# A minibinder against a histidine kinase/HSP90-like ATPase domain

The surface this binder covers is made up of an exposed β-strand, a helical stretch and a loop in which charged side chains surround a proline. It belongs to a histidine kinase/HSP90-like ATPase domain-containing protein from Streptosporangiaceae. The binder, 85 residues long, meets it with a β-sheet.

Target sequence: MTTPTMAAVSAQRRFPGESEQVSQVRTWVDGLLPGDCPRRADVAVVVSELVTNALVHSVSGMGGSFAVRAAIDATSVELSVADQGPRPIPAAREPDASGWGLAVIVAELVDEIRTTITPAGRTTWCRLTWPNGRS

Starting binder: SRVGREVKEVMKSFPQVEVVASLFEEYPGENITFTYFLYRDKRRKSIITVVTREGSELVFLWIGGKPYVFKNVEEFKAFMRKVLN

This is the structural model for those sequences.
Amino acid sequence: MTTPTMAAVSAQRRFPGESEQVSQVRTWVDGLLPGDCPRRADVAVVVSELVTNALVHSVSGMGGSFAVRAAIDATSVELSVADQGPRPIPAAREPDASGWGLAVIVAELVDEIRTTITPAGRTTWCRLTWPNGRS
Amino acid sequence: SRVGREVKEVMKSFPQVEVVASLFEEYPGENITFTYFLYRDKRRKSIITVVTREGSELVFLWIGGKPYVFKNVEEFKAFMRKVLN
């Protein structure tokens, strides 16, 4: 097998909006990580929280679906969860931290987290990094 | 932003406050970006969230599970001095 210039993995998968899918997403993402990933447990927590957010706080958990994208290399993982957005359609111009209780856990574990909302839906993206070559 | 920097300076003045993280919430079609600054109050063992919007003087606050809105950083600062002392 030929290794690309960067040992990068990029994958996307759509999941039904059902609570059973939290573990399915977690297992799927875990399988994409490098075998020696030092942040494996942190990634599992972040995935679980992001997917739970999509299921609890969006139309995706009301008979819809959500998509997970993962981009992984030797020192980092970027995760995004794209859901169908909250219901009813919120007043998008005001912030709302009341639903961010679980986001504190994610924010403590990740290097960056960003949410983008459009008429097509909501995407929550984050990045975790780790040092190359542990000493 | 300037307002975000001023919020950080206000929160830094409270020794019980620990920086947790920040996150961005973007509405690109509307050209809106909110920055959520997350803090831990080590005395009360609770989370304080402060939010600023790009291009706005408003400061949004969640503390004690309740939302507040301030016209500017000065009003936010005065309130925080009252509740965190």
């Amino acid at each position: 097998m030929t290794t690309p210039t960067m040992a990068a993995v990029s994958a996307q998968r759509r999941f039904p909006g059902e609570s059973e899918q939290v573990s399915q997403v977690r297992t799927w993402v875990d399988g994409l990580l490098p075998g020696d990933c030092p942040r494996r447990a942190d990634v599992a927590v972040v995935v679980s929280e992001l997917v739970t957010n999509a299921l609890v706080h969006s139309v995706s958990g009301m008979g819809g679906s959500f998509a997970v994208r993962a981009a992984i290399d030797a020192t980092s993982v970027e995760l995004s969860v794209a859901d169908q957005g909250p219901r009813p359609i919120p007043a998008a111009r005001e912030p709302d931290a009341s639903g961010w209780g679980l986001a504190v856990i994610v924010a403590e574990l990740v290097d960056e987290i960003r949410t983008t909302i459009t008429p097509a839906g909501r995407t929550t993206w984050c990045r975790l990094t780790w040092p190359n070559g542990r000493s | 932003s300037r307002v975000g920097r001023e919020v950080k300076e206000v929160m830094k003045s409270f020794p019980q406050v620990e920086v947790v993280a920040s996150l961005f919430e973007e509405y690109p079609g509307e050209n809106i970006t909110f920055t959520y600054f997350l803090y831990r109050d080590k005395r009360r063992k609770s989370i304080i969230t402060v939010v600023t919007r790009e291009g706005s003087e408003l400061v949004f606050l969640w503390i004690g599970g309740k939302p507040y809105v301030f016209k500017n950083v000065e009003e936010f600062k005065a309130f925080m001095r009252k509740v965190l002392n």

All structures here are predicted, and each verdict on binding is computed from them rather than measured. Each candidate mutates the best binder so far, called the reference, and is compared with it.

## The sheet face and the strand edge

Binder Phe60, on strand 4, rests against target Pro95. What does Phe60Leu do?

Prediction: The candidate ranks worse, and the starting design remains the reference. The model cannot place it reliably, so its contacts are unknown. Aromatic rings stack well on proline, and the smaller leucine may cover that ring less effectively.

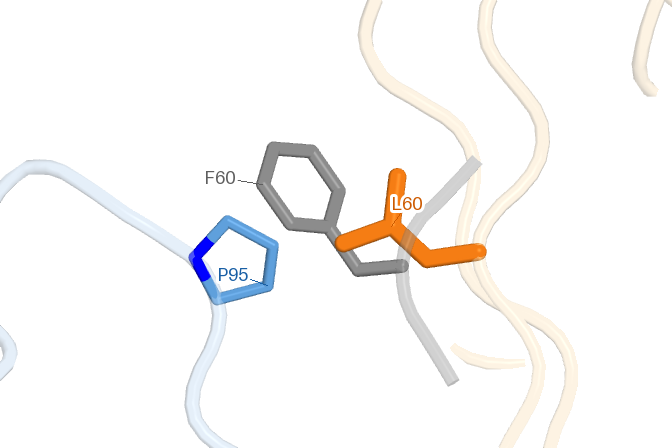
Phe60Leu is shown beside target Pro95, with the old side chain in gray, the new one in orange and the target in blue. In every panel, a dashed line is a polar contact in that particular model; a bond that most other predictions lack is treated as absent in the text.

Binder Gly29 sits in a loop and has no consistent contact with the target. How does Gly29Asp fare?

Prediction: The mutation is expected to enhance affinity and joins the reference. Asp29 lies against target Pro119, although binder Phe24 loses its backbone hydrogen bond to target Ile113. A side chain here may add contact at the rim or restrain a flexible loop.

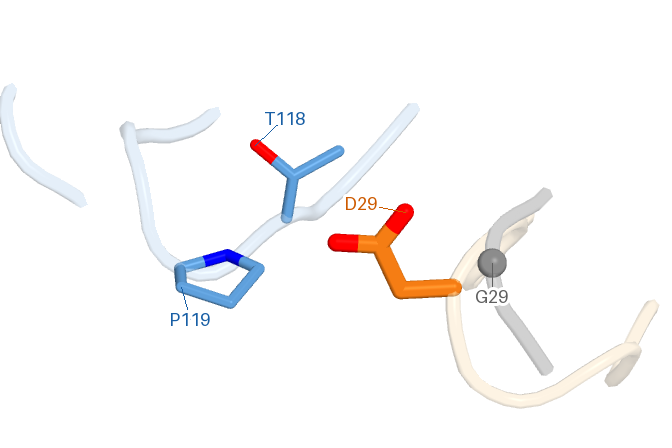
Gly29Asp is shown with target Thr118 and Pro119.

Binder Ile32 on strand 2 touches target Arg93, and binder Val51 on strand 3 touches target Pro95. What follows from Ile32Ser with Val51Leu?

Prediction: This pair is far less likely to bind, by the model, and is set aside. No dependable complex emerges. Serine may give up packing along the arginine, or leucine may crowd the proline, but the effects cannot be separated.

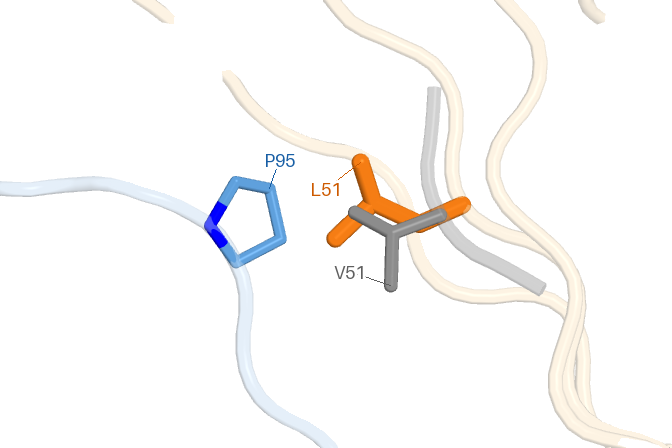
Val51Leu is shown next to target Pro95.

On strand 1, binder Glu26 packs and forms a salt bridge with target Arg114, hydrogen bonds to target Thr116, and pairs its backbone with target Thr115 and Ile117. Its neighbour Tyr27 contacts target Arg93 and Ile117. What is the effect of Glu26Met with Tyr27Ser?

Prediction: The combination is expected to reduce affinity greatly, so the reference stands. Its position on the target is uncertain. Methionine could keep the backbone pairing but not the salt bridge, and serine lacks tyrosine's broad surface, so either loss could be responsible.

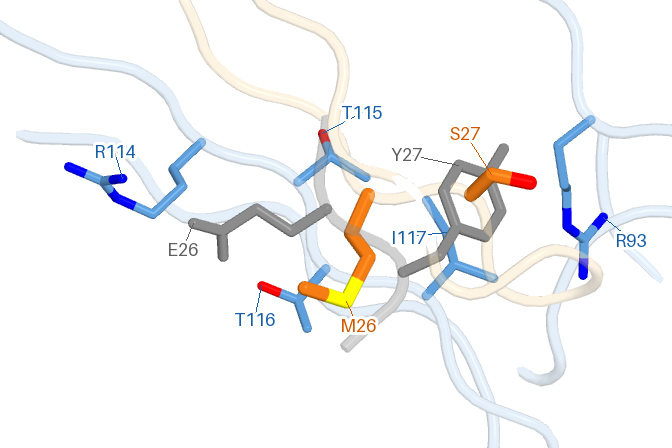
Glu26Met and Tyr27Ser are overlaid on the reference pose, with target Arg93 and Arg114 through Ile117.

Binder Thr35 on strand 2 makes no lasting target contact, while Thr49 on strand 3 meets target Ala97. How does Thr35Ile with Thr49Val compare?

Prediction: It ranks far worse and is dropped. Both mutations replace a hydroxyl with hydrocarbon while keeping a branched side chain suited to strands. With no trustworthy pose, the contacts offer no explanation.

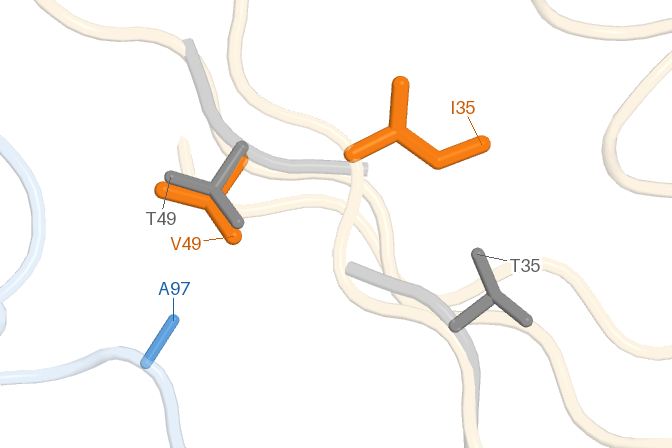
Thr49Val and Thr35Ile are overlaid on the reference pose, with target Ala97.

## Around the target's loop and helix

Binder Pro67, on strand 5, has no regular partner on the target. What happens with Pro67Lys?

Prediction: The mutation is predicted to be beneficial and is carried forward with Asp29. Lys67 forms a salt bridge with target Glu94. Its long, positive side chain probably helps by reaching an acid that proline cannot, and removing proline may also suit the strand.

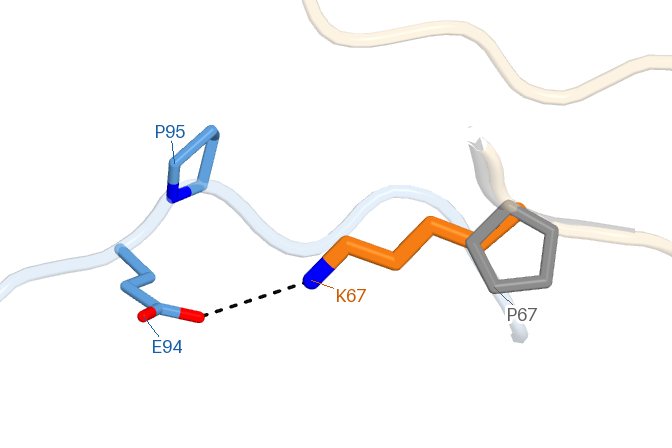
Pro67Lys is shown with target Glu94 and Pro95.

Binder Tyr36, on strand 2, lies against target Pro95, Ala97 and Trp100 and hydrogen bonds to the backbone of target Asp96. Where does Tyr36Ile rank?

Prediction: It ranks far below the reference and is not kept. The model finds no convincing placement. Isoleucine has neither a ring nor a hydroxyl, so it probably sacrifices packing and hydrogen bonding together.

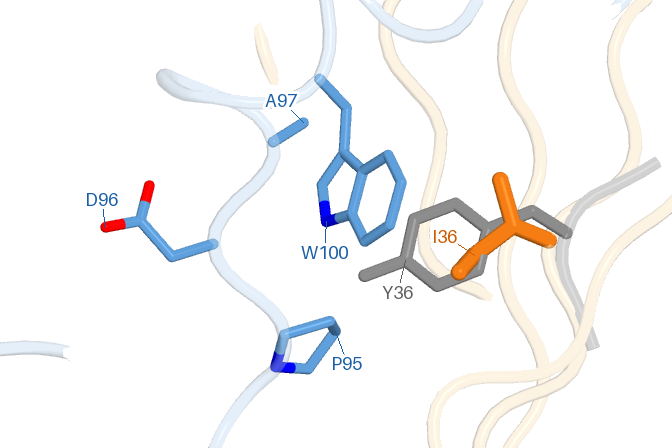
Tyr36Ile is shown among target Pro95, Asp96, Ala97 and Trp100.

Binder Phe24, on strand 1, leans on target Arg114 and pairs its backbone with target Thr115, while binder Tyr27 touches target Arg93 and Ile117. What do Phe24Tyr and Tyr27Ala do together?

Prediction: They are predicted to be strongly deleterious, leaving the reference unchanged. No reliable pose is available. Removing a ring at position 27 is chemically more drastic than adding a hydroxyl at 24, but this candidate alone cannot assign the blame.

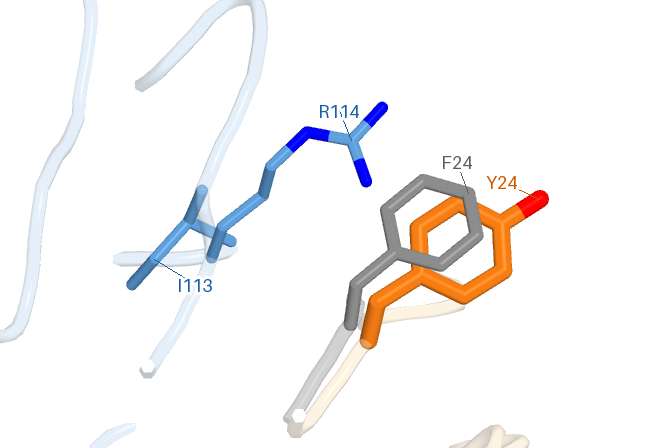
Phe24Tyr is shown beside target Ile113 and Arg114.

Binder Ala21 on strand 1 and Leu38 on strand 2 touch the target helix at Ala107 and Val104, respectively. What comes of Ala21Gly with Leu38Phe?

Prediction: The pair is expected to enhance affinity greatly, and both mutations enter the reference. Phe38 spans target Val104 and Ala107, while Gly21 only grazes the latter. Binder Phe24 gains contact with target Glu112 and binder Tyr36 hydrogen bonds to target Trp100, though binder Asp29 loosens from target Pro119. Glycine may make room for the ring to cover the helix, but neither mutation is tested alone.

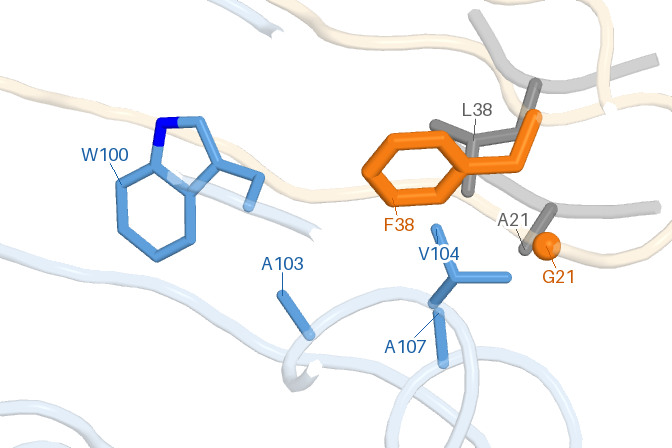
Leu38Phe and Ala21Gly are shown with target Trp100, Ala103, Val104 and Ala107.

Binder Tyr27 still lies against target Arg93 and Ile117. What does Tyr27Ala do by itself?

Prediction: Binding becomes far less likely, by the model, and tyrosine stays. Ala27 hardly reaches target Ile117. Target Arg93 loses its salt bridge to binder Glu30 and its packing with binder Ile32, and binder Pro28 leaves target Thr118. A new contact between binder Phe60 and target Glu94 does not compensate. The tyrosine ring appears to organize the region where the target's loop and strand meet.

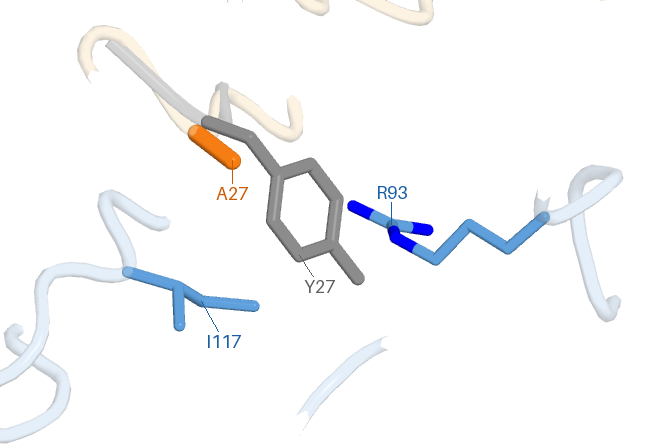
Tyr27Ala is shown with target Arg93 and Ile117.

Binder Glu25, on strand 1, contacts target Ile117, and binder Phe38 covers target Val104 and Ala107. How does Glu25Thr with Phe38Arg fare?

Prediction: A large reduction in affinity is expected, and neither mutation is retained. Thr25 only brushes target Trp100, Thr115 and Ile117, as Arg38 does target Ala97, Leu102 and Val104. Target Trp100 loses its packing with binder Leu23 and its hydrogen bond with binder Tyr36, and binder Phe24 parts from target Glu112. A charge probably suits the nonpolar helix face poorly, although Thr25 may contribute.

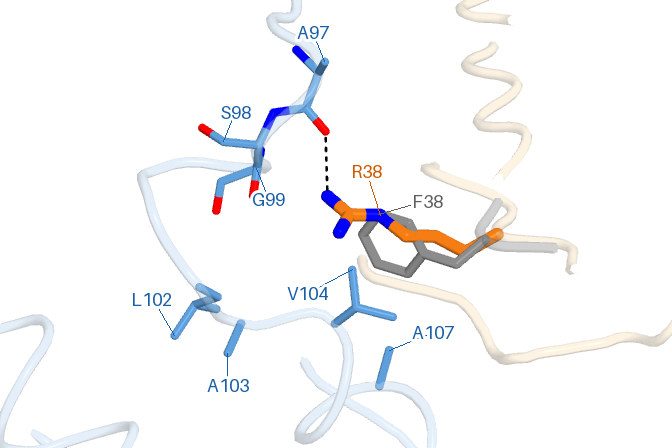
Phe38Arg is shown with nearby target residues, including Ala97, Leu102, Val104 and Ala107.

## The nonpolar patch and its rim

Binder Val51 sits against target Pro95. What is the effect of Val51Ile?

Prediction: The mutation is predicted to be neutral, and the reference keeps valine. Ile51 still meets the proline, but binder Trp62 no longer does, and binder Tyr36 loses contact with target Ala97. The extra carbon seems to rearrange the packing without improving it.

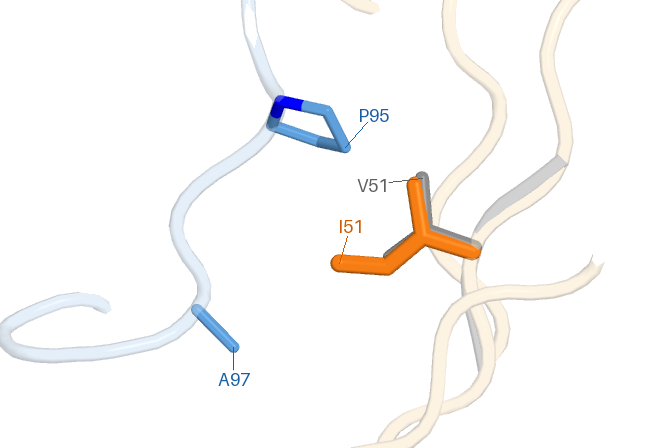
Val51Ile is shown near target Pro95 and Ala97.

Binder Trp62, on strand 4, covers target Pro95, Asp96 and Ala97. Where does Trp62Phe rank?

Prediction: It ranks about level with the reference, which stays as it is. Phe62 touches the same residues, suggesting that a smaller ring suffices. Binder Tyr36 and Thr49 lose their packing with target Ala97, and the hydrogen bond to target Trp100 disappears, at little apparent cost.

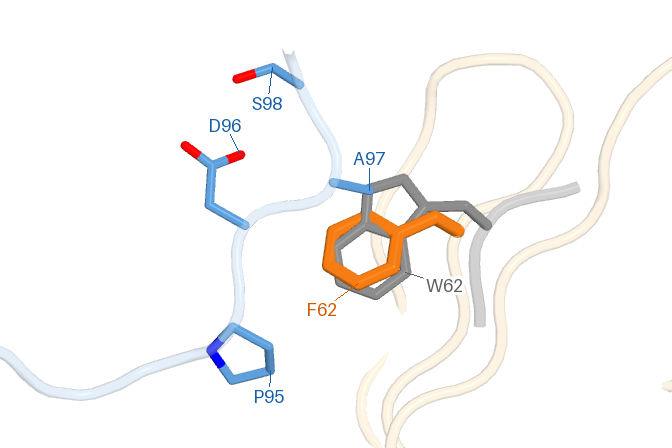
Trp62Phe is shown with target Pro95 through Ser98.

Binder Phe24 now touches target Glu112 and Arg114 and pairs its backbone with target Ile113 and Thr115. What does Phe24Tyr do by itself?

Prediction: Expected affinity is essentially unchanged, and phenylalanine stays. Tyr24 preserves all these contacts. Together with the result for Tyr27Ala alone, this points to position 27 as the cause of the earlier pair's poor ranking.

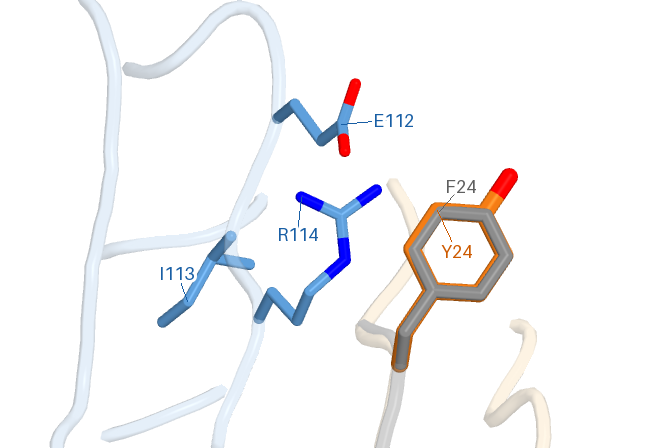
Phe24Tyr is shown alongside target Glu112, Ile113 and Arg114.

Binder Asp29 lightly touches target Thr118 and Pro119, and binder Lys67 forms a salt bridge with target Glu94. What follows from Asp29Phe with Lys67Leu?

Prediction: The pair is predicted to be deleterious and is discarded. Phe29 settles against target Pro119, Leu67 finds no steady partner, and the binder shifts. Target Arg93 trades its contacts with binder Tyr27 and Glu30 for packing with Leu23 and a salt bridge with Glu25. Binder Tyr27 reaches target Pro88, and binder Leu23 leaves target Trp100. Losing the lysine's charge may matter, but either mutation could drive the shift.

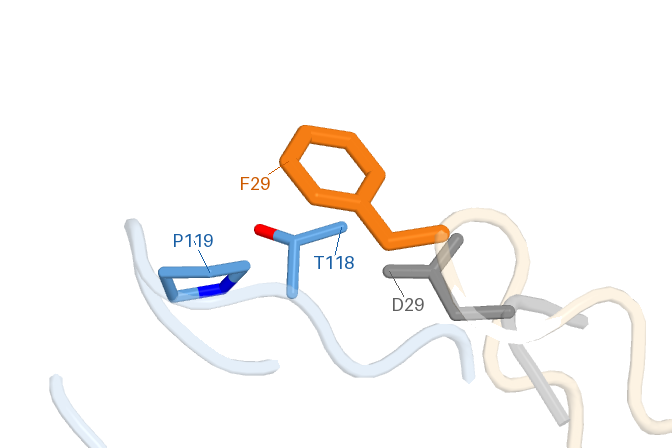
Asp29Phe is shown beside target Thr118 and Pro119.

Binder Ile47, on strand 3, contacts target Val104. How does Ile47Trp compare?

Prediction: The candidate is less likely to bind, by the model, so isoleucine remains. Trp47 touches the same valine and gains no new partner. The contacts do not explain the decline, though the bulky ring may fit awkwardly.

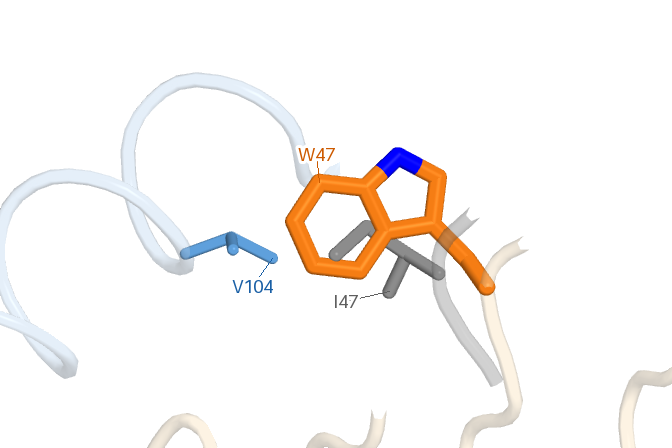
Ile47Trp is shown next to target Val104.

Binder Phe24 lies along the target strand, touching its Glu112 and Arg114, while binder Thr49 meets target Ala97. What happens with Phe24Leu and Thr49Val?

Prediction: The pair is predicted to be neutral and is not adopted. Leu24 keeps the backbone pairing and contact with target Arg114, though not Glu112, and Val49 still meets target Ala97. Binder Glu26 loses its salt bridge to target Arg114, and binder Tyr36 its hydrogen bond to target Trp100, so neither bond seems essential. Tolerance of Val49 casts suspicion on Thr35Ile in the earlier pair, although the backgrounds differ.

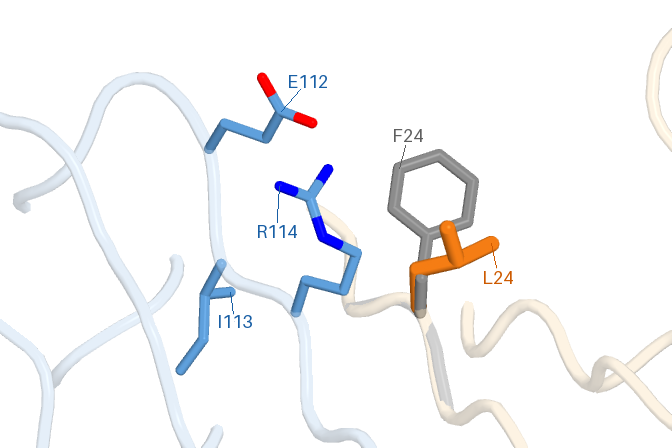
Phe24Leu is shown with target Glu112, Ile113 and Arg114.

## The whole interface

The best design carries Ala21Gly, Gly29Asp, Leu38Phe and Pro67Lys. It ranks far better than the start, and its interface is predicted with confidence.

Final binder: SRVGREVKEVMKSFPQVEVVGSLFEEYPDENITFTYFFYRDKRRKSIITVVTREGSELVFLWIGGKKYVFKNVEEFKAFMRKVLN

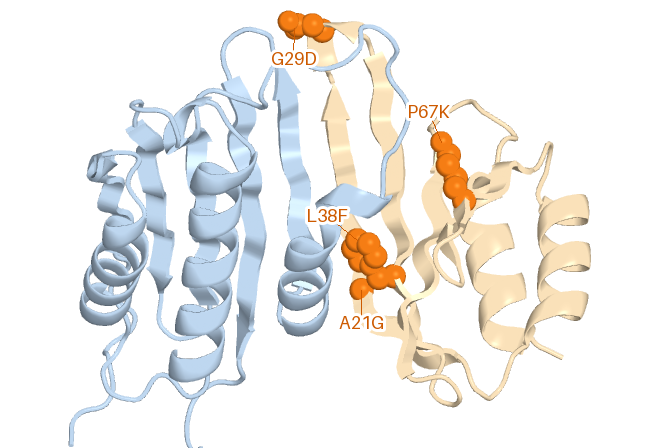
The final complex is shown with the target in pale blue, the binder in pale orange and the side chains that differ from the start as orange spheres.

Along the target's exposed strand, the predictions favor backbone pairing through binder positions 24 and 26. Position 24 accepts phenylalanine, tyrosine or leucine, whereas position 27 appears to need a large side chain such as tyrosine, reaching target Arg93 and Ile117.

Around target Pro95, they favor aromatic residues: binder Tyr36, Phe60 and either tryptophan or phenylalanine at 62, with valine or isoleucine at 51. Against the helix, they favor binder Phe38 combined with Gly21, and isoleucine over tryptophan at 47. At the rim, they favor aspartate over glycine at 29, and a lysine at 67 facing target Glu94.

The changes to avoid, by the model, are removing the rings at binder positions 27, 36 and 60 and adding bulk at 47. Less certainly, since the evidence comes from paired mutations, the same goes for placing a charge at 38 or making the charged rim positions nonpolar.